# Fitting a helical minibinder to an arginine-rich surface

Arginine presents a binder with a mixed chemical problem. Its charged tip pairs well with carboxylates, but water competes for both partners, and its long, flexible stem also offers surface for packing. The site considered here, on a Mor transcription activator domain-containing protein from the Telluria group, sets several arginines among aromatic and aliphatic side chains. The binder was an 86-residue miniprotein.

Target sequence: MSTTRAALVEILEGVEAIDVDEGAKDKFRQLVGAVANTHGYDWIERASRIDFARGLLRMRVSRPEVRDRLIALYGISRPQAYRIISHALQLSHE

Starting binder sequence: SKEVRKFAKTALKRADEKYENGEMSEETVAAVKEAARLLEKFAEYMSEDDIEQLRDLMEDVFDDPNDEDYLEALADLIKYLKRRYQ

Co-folded model of the target and the binder:
Amino acid sequence: MSTTRAALVEILEGVEAIDVDEGAKDKFRQLVGAVANTHGYDWIERASRIDFARGLLRMRVSRPEVRDRLIALYGISRPQAYRIISHALQLSHE
Amino acid sequence: SKEVRKFAKTALKRADEKYENGEMSEETVAAVKEAARLLEKFAEYMSEDDIEQLRDLMEDVFDDPNDEDYLEALADLIKYLKRRYQ
Repeated sequence: MSTTRAALVEILEGVEAIDVDEGAKDKFRQLVGAVANTHGYDWIERASRIDFARGLLRMRVSRPEVRDRLIALYGISRPQAYRIISHALQLSHE
Repeated sequence: SKEVRKFAKTALKRADEKYENGEMSEETVAAVKEAARLLEKFAEYMSEDDIEQLRDLMEDVFDDPNDEDYLEALADLIKYLKRRYQ
């Protein structure tokens, strides 16, 4: 078990507990994701993208617009954006 | 609605045709058919946003049936829809 991986997971969990607005949390998630990406932990960056999509969906941004923002912001493909939206929807409707 | 169920029936035929012509894998055909059957059975209960996302993604799969990323995206959406409506 990598100490770096465990530390990154704890940081992301801690970000969710901080009493700050979602915009500030989003910036922290993006920073953690970028650092994790340089160390081969792409799944942490994906979790940050899901939380970003959840925020937009809560604000009632249309799904095509969420898709397009994900593509523009993260440089991901159209089907990858749809995967993120589907996972965000599942978390929001629990 | 009538339009959504017609789309679903057409999708079933399109999937069979693509499979018979060697243009779509067995796995992808199964996923498209599962999506179409969800539309046929649950269209009147599904939200407009859910219907539109499913139709859009199914069309993407038909347009690029060899792209595994679209299959995975469709599978993820089907999982969410089954949880919500079944």

All structures and effects on binding came from a computational model, not from experiment.

In the starting complex, the binder's third helix faced target R63, R67, R78 and Y82, while its fourth ran from target R78 and P79 past R83 to Q90. Each mutant was built on the current lead, initially the starting design, and compared with it. Mutations always refer to the binder.

## Q53→R, D56→S and Y80→K

Binder Q53 hydrogen-bonded to target R63 and lay against Y82, D56 paired with target R67 and R78, and Y80 rested on target L89 and Q90. Replacing them was expected to reduce affinity sharply. No reliable binding mode emerged, perhaps because every mutation made the binder more positive opposite a basic surface.

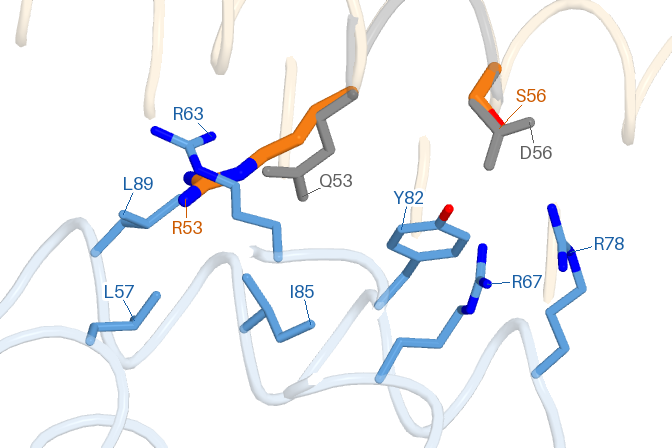
Q53→R and D56→S, overlaid on the lead's pose near target R63, R67, R78 and Y82, with old side chains gray, new ones orange and target residues blue. The close-ups each come from a single predicted structure, whose polar contacts are dashed; the discussion ignores those that don't recur across predictions.

## D50→N, D76→F and R84→Y

Binder D50 formed a salt bridge with target R63, D76 engaged target R83 and H87, and R84 sat near the like charge of target R63. This mutant was computed to be strongly unfavorable, and its placement was uncertain. Any relief of repulsion may have been outweighed by the loss of acidic partners.

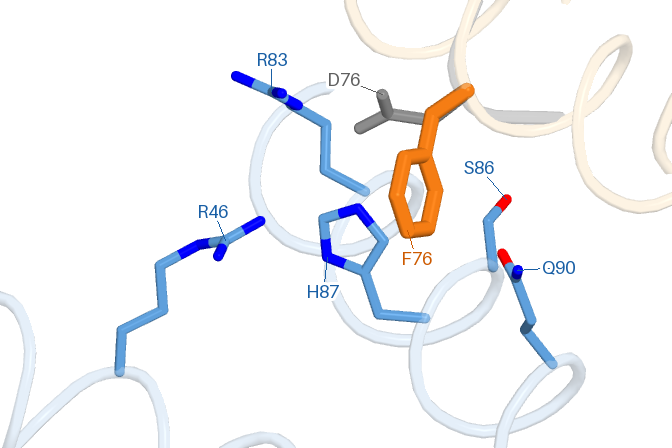
D76→F, overlaid on the lead's pose near target R83, S86 and H87.

## E72→H and R84→F

Binder E72 packed and paired with target R83, while R84 lay close to target R63. A large reduction in affinity was expected from the pair. The model could not dock the mutant with confidence. Histidine, usually neutral, would be a poor substitute in a salt bridge, though the phenylalanine may also have mattered.

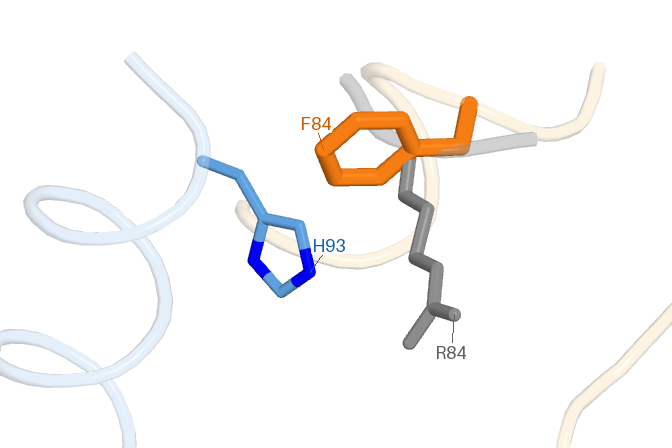
R84→F beside target H93.

## Q53→R, Y70→K and D76→L

Binder Q53 touched target R63 and Y82, Y70 lay on target R78 and P79, and D76 bonded to target R83 and H87. The combination was computed to be highly unfavorable and yielded no dependable complex. Adding cations beside arginines while deleting an acid plausibly turned attraction into repulsion.

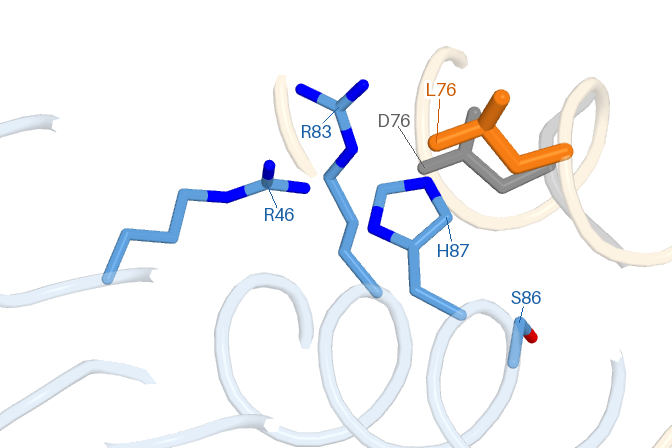
D76→L, overlaid on the lead's pose near target R83, S86 and H87.

## A73→F and R84→H

The methyl group of binder A73 met target P79, and R84 neighbored target R63. Affinity was expected to fall steeply. With no trustworthy pose, the cause remained open, although a phenyl ring may not fit where an alanine sat against the target.

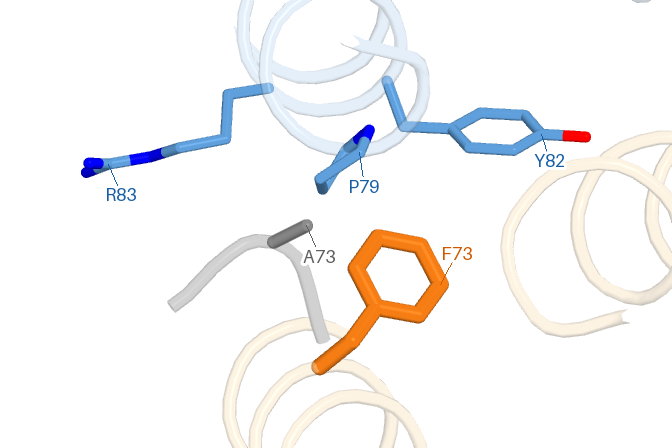
A73→F, overlaid on the lead's pose near target P79, Y82 and R83.

## E72→K and R84→L

These mutations replaced the binder's E72, salt-bridged to target R83, and its R84, near target R63. The result was computed to be unfavorable. Binder L84 found packing on target H93, but K72 put a positive charge against target R83. That charge reversal was the likelier liability.

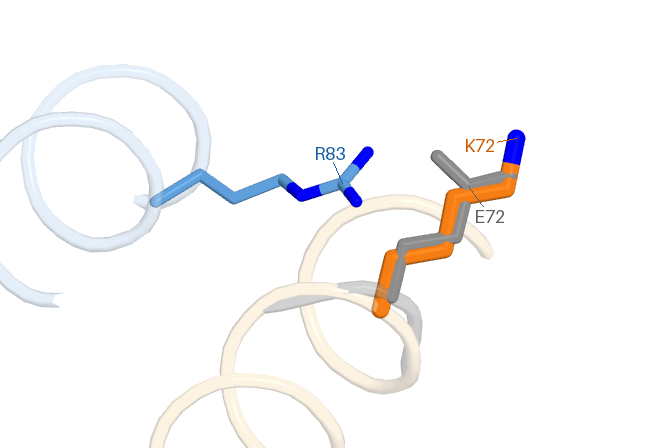
E72→K beside target R83.

## D49→L and D56→F

Binder D49 leaned on target R63, and D56 bridged target R67 and R78 while hydrogen-bonding to Y82. The mutant was expected to reduce affinity greatly. Binder L49 made no lasting contact, F56 settled on target P64, and D76 lost its packing on target R83 and H87. A new hydrogen bond from binder D60 to target Y82 apparently could not compensate.

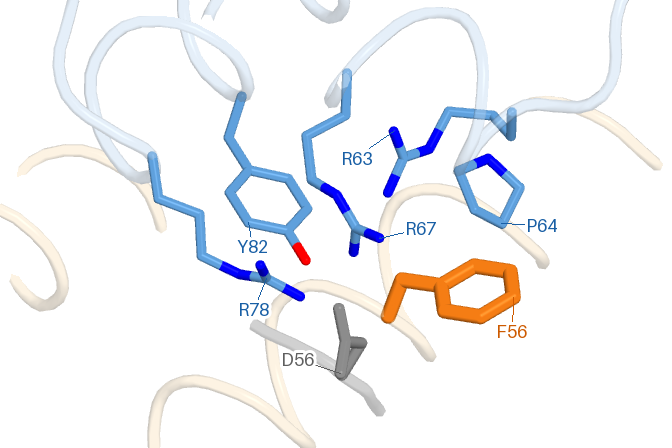
D56→F among target R63, P64, R67, R78 and Y82.

## D49→K and D69→L

Binder D49 and D69 packed on target R63 and P79, respectively. Exchanging them was computed to be very unfavorable, leaving the binding mode unresolved. Neither acid had formed a salt bridge, so their charge may have helped at longer range, and a lysine near target R63 could have added repulsion.

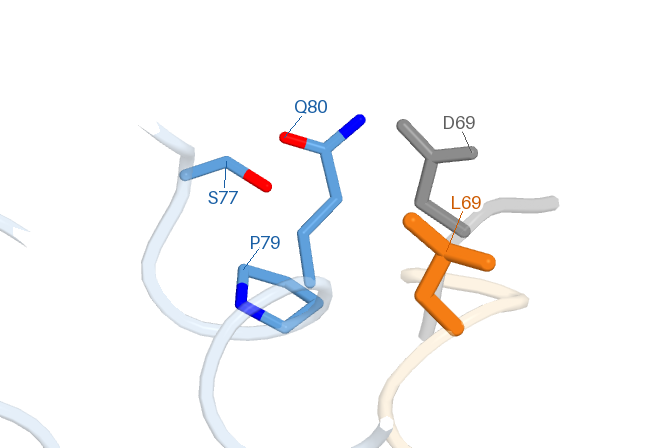
D69→L near target S77, P79 and Q80.

## A73→V and L77→Y

Binder A73 sat on target P79, and L77 only grazed target S86. Enlarging both was expected to reduce affinity substantially. Binder V73 still met the proline, Y77 hydrogen-bonded to target R63, and Y80 and R84 bonded to target H93. However, binder D76 lost target H87 and its packing on R83, suggesting that the extra bulk disturbed the seating of the fourth helix.

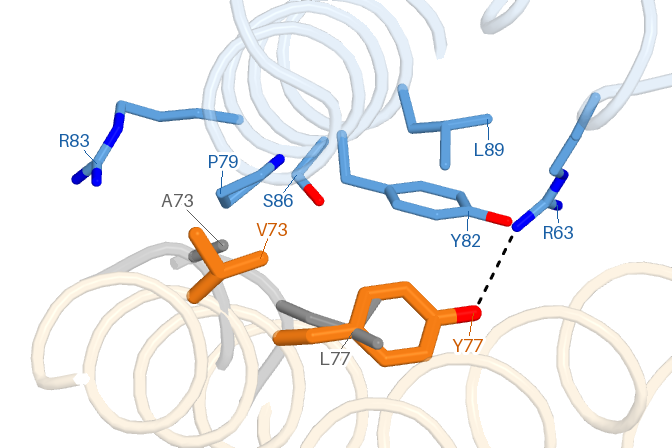
A73→V and L77→Y with target R63, P79, Y82, R83 and S86.

## D49→E, Q53→Y and D56→M

Binder D49 and Q53 both contacted target R63, while D56 linked target R67, R78 and Y82. The computed effect was unfavorable. Binder E49 gained a salt bridge to target R63, Y53 extended its packing to target I85, and M56 touched target P64. Yet the polar links at position 56 vanished, and binder A73 left target P79. The gains may have come at the expense of overall fit.

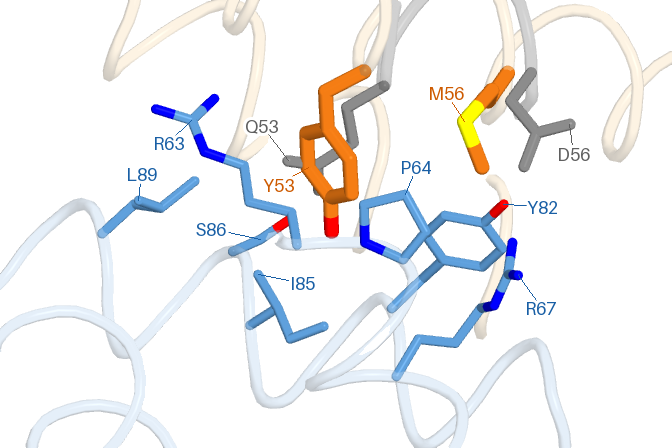
Q53→Y and D56→M near target R63, P64, R67, Y82 and I85.

## D50→N, L77→T and Y80→E

Binder D50 paired with target R63, L77 skimmed target S86, and Y80 covered target L89 and Q90. Affinity was expected to stay about the same, and the current lead was retained. The binder shifted: its N50 hydrogen-bonded to target R63, E80 met target L91, and E52 paired with target R67. These contacts possibly offset lost packing, including that of binder D69 on target P79.

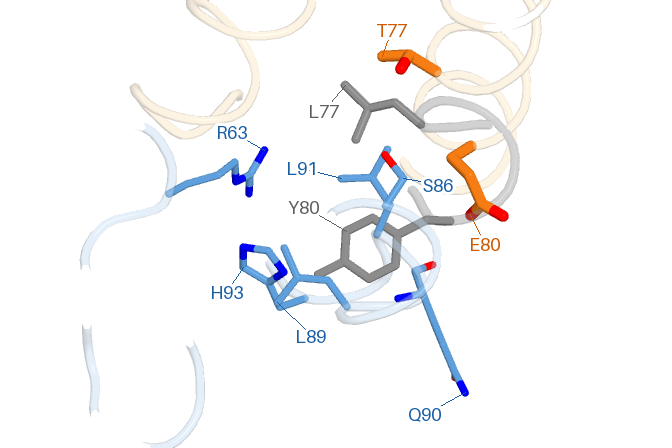
L77→T and Y80→E near target S86, L89, Q90 and L91.

## D60→N and Y70→D

Binder D60 made a salt bridge with target R78, and Y70 packed on that arginine and on target P79. Together the mutations were computed to be severely unfavorable, with no convincing pose. Net charge was unchanged, which suggested that the position of the acid, the aromatic packing, or both were important.

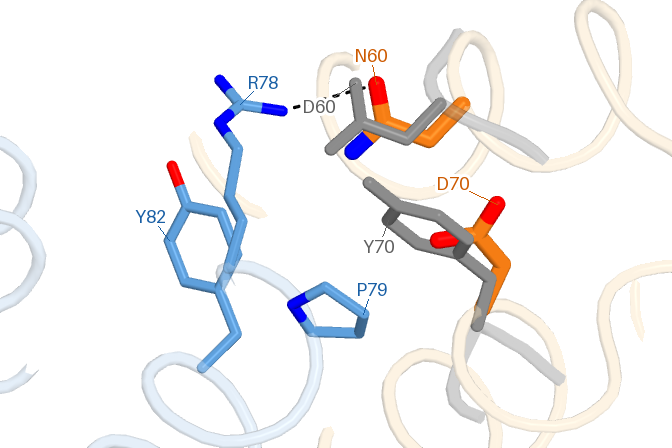
D60→N and Y70→D beside target R78, P79 and Y82.

## D69→I, Y80→H and R84→S

Binder D69 touched target P79, Y80 lay across target L89 and Q90, and R84 was near target R63. A major drop in affinity was expected. The complex was too uncertain to apportion the effect. Notably, every mutant so far that removed binder R84 had lost ground, despite that residue's apparent repulsion, though each carried other mutations.

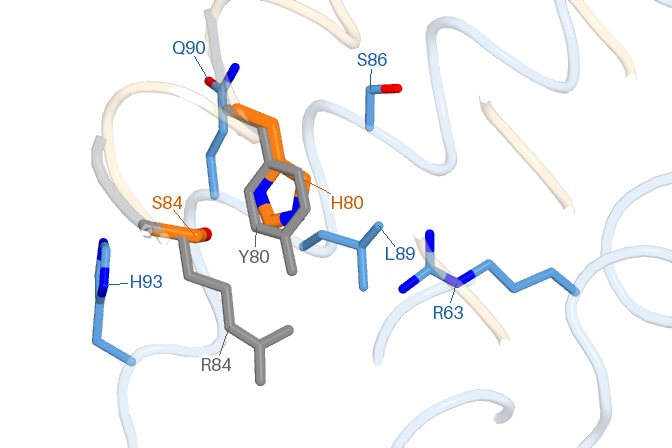
Y80→H and R84→S near target R63, L89, Q90 and H93.

## D56→S and E72→D

Binder D56 held salt bridges to target R67 and R78 and a hydrogen bond to Y82, while E72 paired with target R83. Shortening both was expected to enhance affinity, and this mutant became the current lead.

Binder S56 gave up the salt bridges but kept the bond to target Y82, and D72 still paired with target R83. Binder D60 gained a hydrogen bond to target Y82, and Y70 moved its packing from target R78 to Y82. A closer fit around the tyrosine may explain the gain, although similar contacts had appeared in the unfavorable mutant containing D56→M, and neither mutation was tested alone. The earlier setback involving D56→S probably reflected its cationic companions.

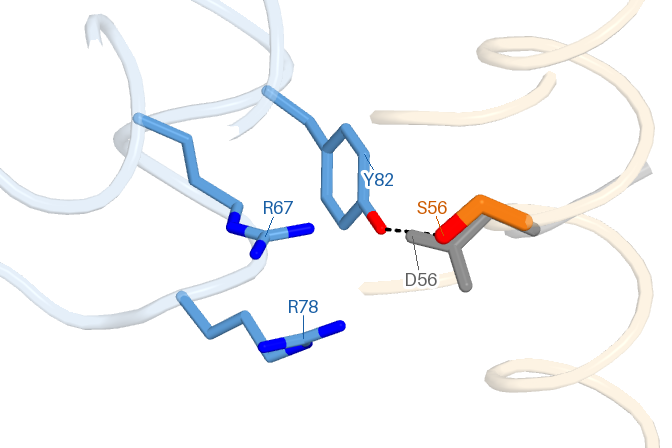
D56→S beside target R67, R78 and Y82.

## L57→V, D72→E and D76→T

In the current lead, binder L57 packed on target Y82, D72 and D76 both paired with target R83, and D76 bonded to target H87. The mutant was computed to be unfavorable. Binder V57 still touched target Y82, E72 packed on target R83, and T76 met target S86 and H87. The salt bridges to target R83 were gone, as were the contacts of binder D60 and Y70 with target Y82; either loss could account for the decline.

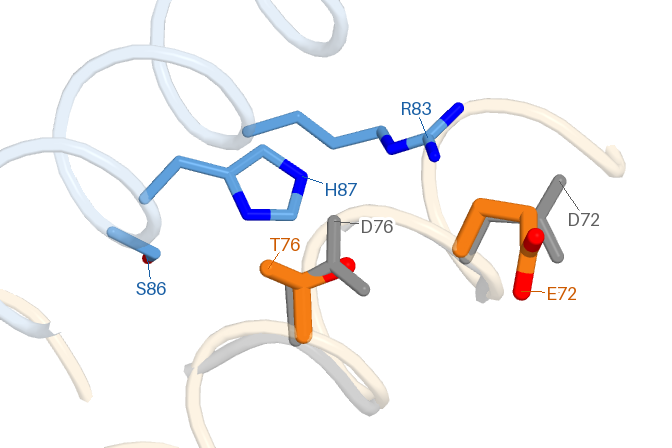
D72→E and D76→T near target R83, S86 and H87.

## D76→Q, L77→S and Y80→F

Binder D76 engaged target R83 and H87, and L77 brushed target S86. Binder Y80, besides its original packing, now touched and hydrogen-bonded to target H93. These mutations were expected to reduce affinity drastically, and no credible arrangement was found. Glutamine lacks the charge for a salt bridge and phenylalanine lacks the hydroxyl, so polar anchoring of the fourth helix probably suffered.

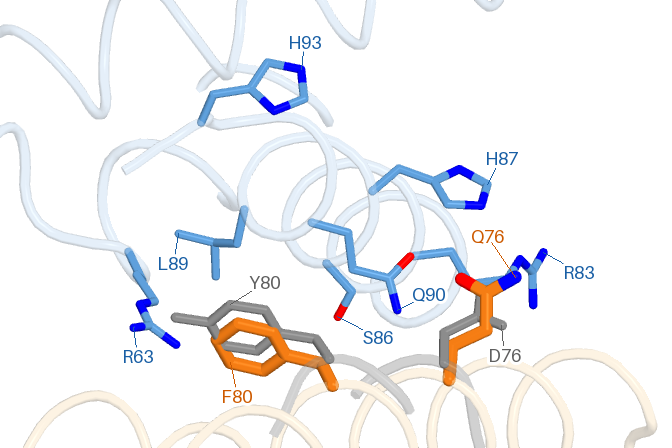
D76→Q and Y80→F near target R83, H87, L89, Q90 and H93.

## L57→I, L77→S and K79→V

Binder L57 lay against target Y82, while L77 and K79 had only marginal contact with target S86 and Q90, respectively. The calculation found this set unfavorable. Each replacement kept its predecessor's partner, and binder A73 even gained packing on target Y82, so the contacts did not explain the result. The lower helix propensity of the new residues was one possibility.

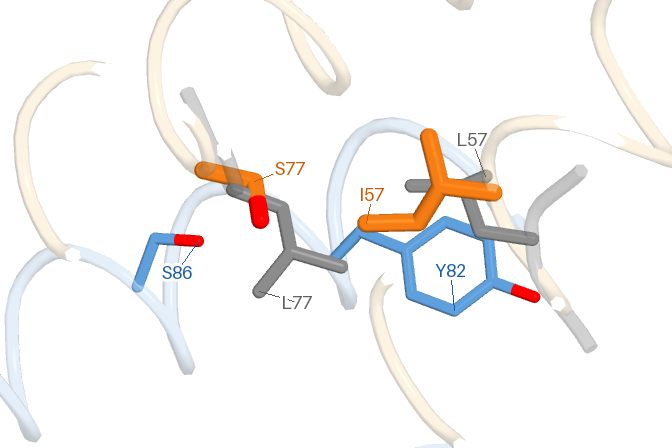
L57→I and L77→S beside target Y82 and S86.

## K6→R, D60→E and D69→E

Binder K6, in the first helix, had no persistent contact with the target. Binder D60 paired with target R78 and bonded to Y82, and D69 touched target P79. The mutant was computed to be favorable and took over as the current lead.

Binder R6 remained uninvolved. Binder E60 kept its polar contacts and added packing on target Y82, while E69 reached target S77 with a hydrogen bond. At target R63, a backbone hydrogen bond with binder D49 replaced the bond from Q53. The glutamates likely helped by extending reach without changing charge, though their separate contributions were unknown.

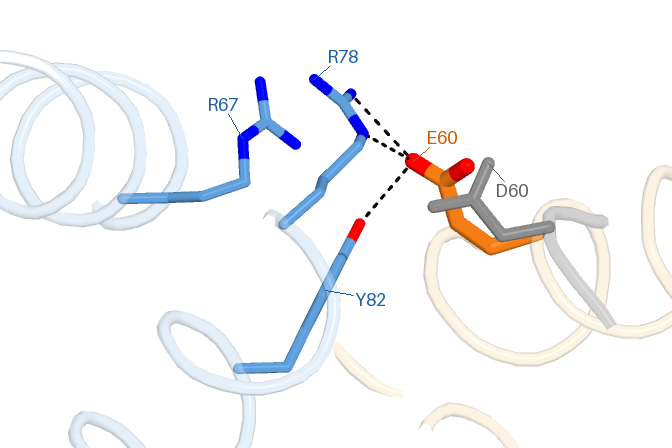
D60→E beside target R67, R78 and Y82.

## D49→G and L77→N

Binder D49 packed on target R63 and shared a backbone hydrogen bond with it, while L77 lightly touched target S86. Affinity was expected to decrease. Binder G49 kept the backbone bond but lost the packing, and N77 hydrogen-bonded to target S86. The new bond may not have repaid the lost acid and the introduction of residues that favor helices poorly.

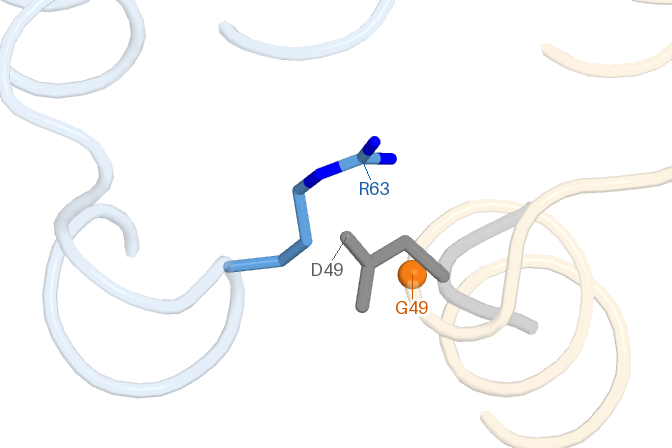
D49→G beside target R63.

## What the predictions favor at this site

The best design carried K6→R, D56→S, D60→E, D69→E and E72→D. It had a confidently modelled interface and was expected to enhance affinity relative to the start.

Final binder sequence: SKEVRRFAKTALKRADEKYENGEMSEETVAAVKEAARLLEKFAEYMSEDDIEQLRSLMEEVFDDPNDEEYLDALADLIKYLKRRYQ

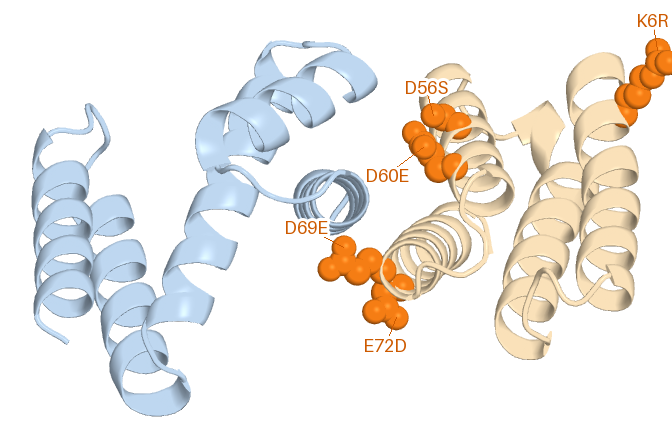
The final complex, with the target pale blue, the binder pale orange and the mutated side chains as orange spheres.

The predictions favored well-placed acids opposite the target's arginines. Binder D49 and D50 met target R63, E60 met target R78, and D72 and D76 met target R83, with D76 also bonding to target H87. Every mutant that replaced binder D49 or D76 fared worse. Length seemed to matter as well as charge: the improved designs used glutamate at binder positions 60 and 69 but aspartate at 72.

Target Y82 was the center of the modelled packing. It was surrounded by binder Q53, L57 and Y70, with hydrogen bonds from E60 and a small polar residue at 56. Small binder A73 suited target P79, and Y80 covered target L89, Q90 and H93, although a shifted pose tolerated its loss.

Because mutations came in groups, these preferences remain inferences. On that basis, the predictions favor preserving the acidic face and the fit around target Y82, while avoiding new cations opposite the arginines, large hydrophobic residues at binder positions 56 and 76, and extra bulk at 73.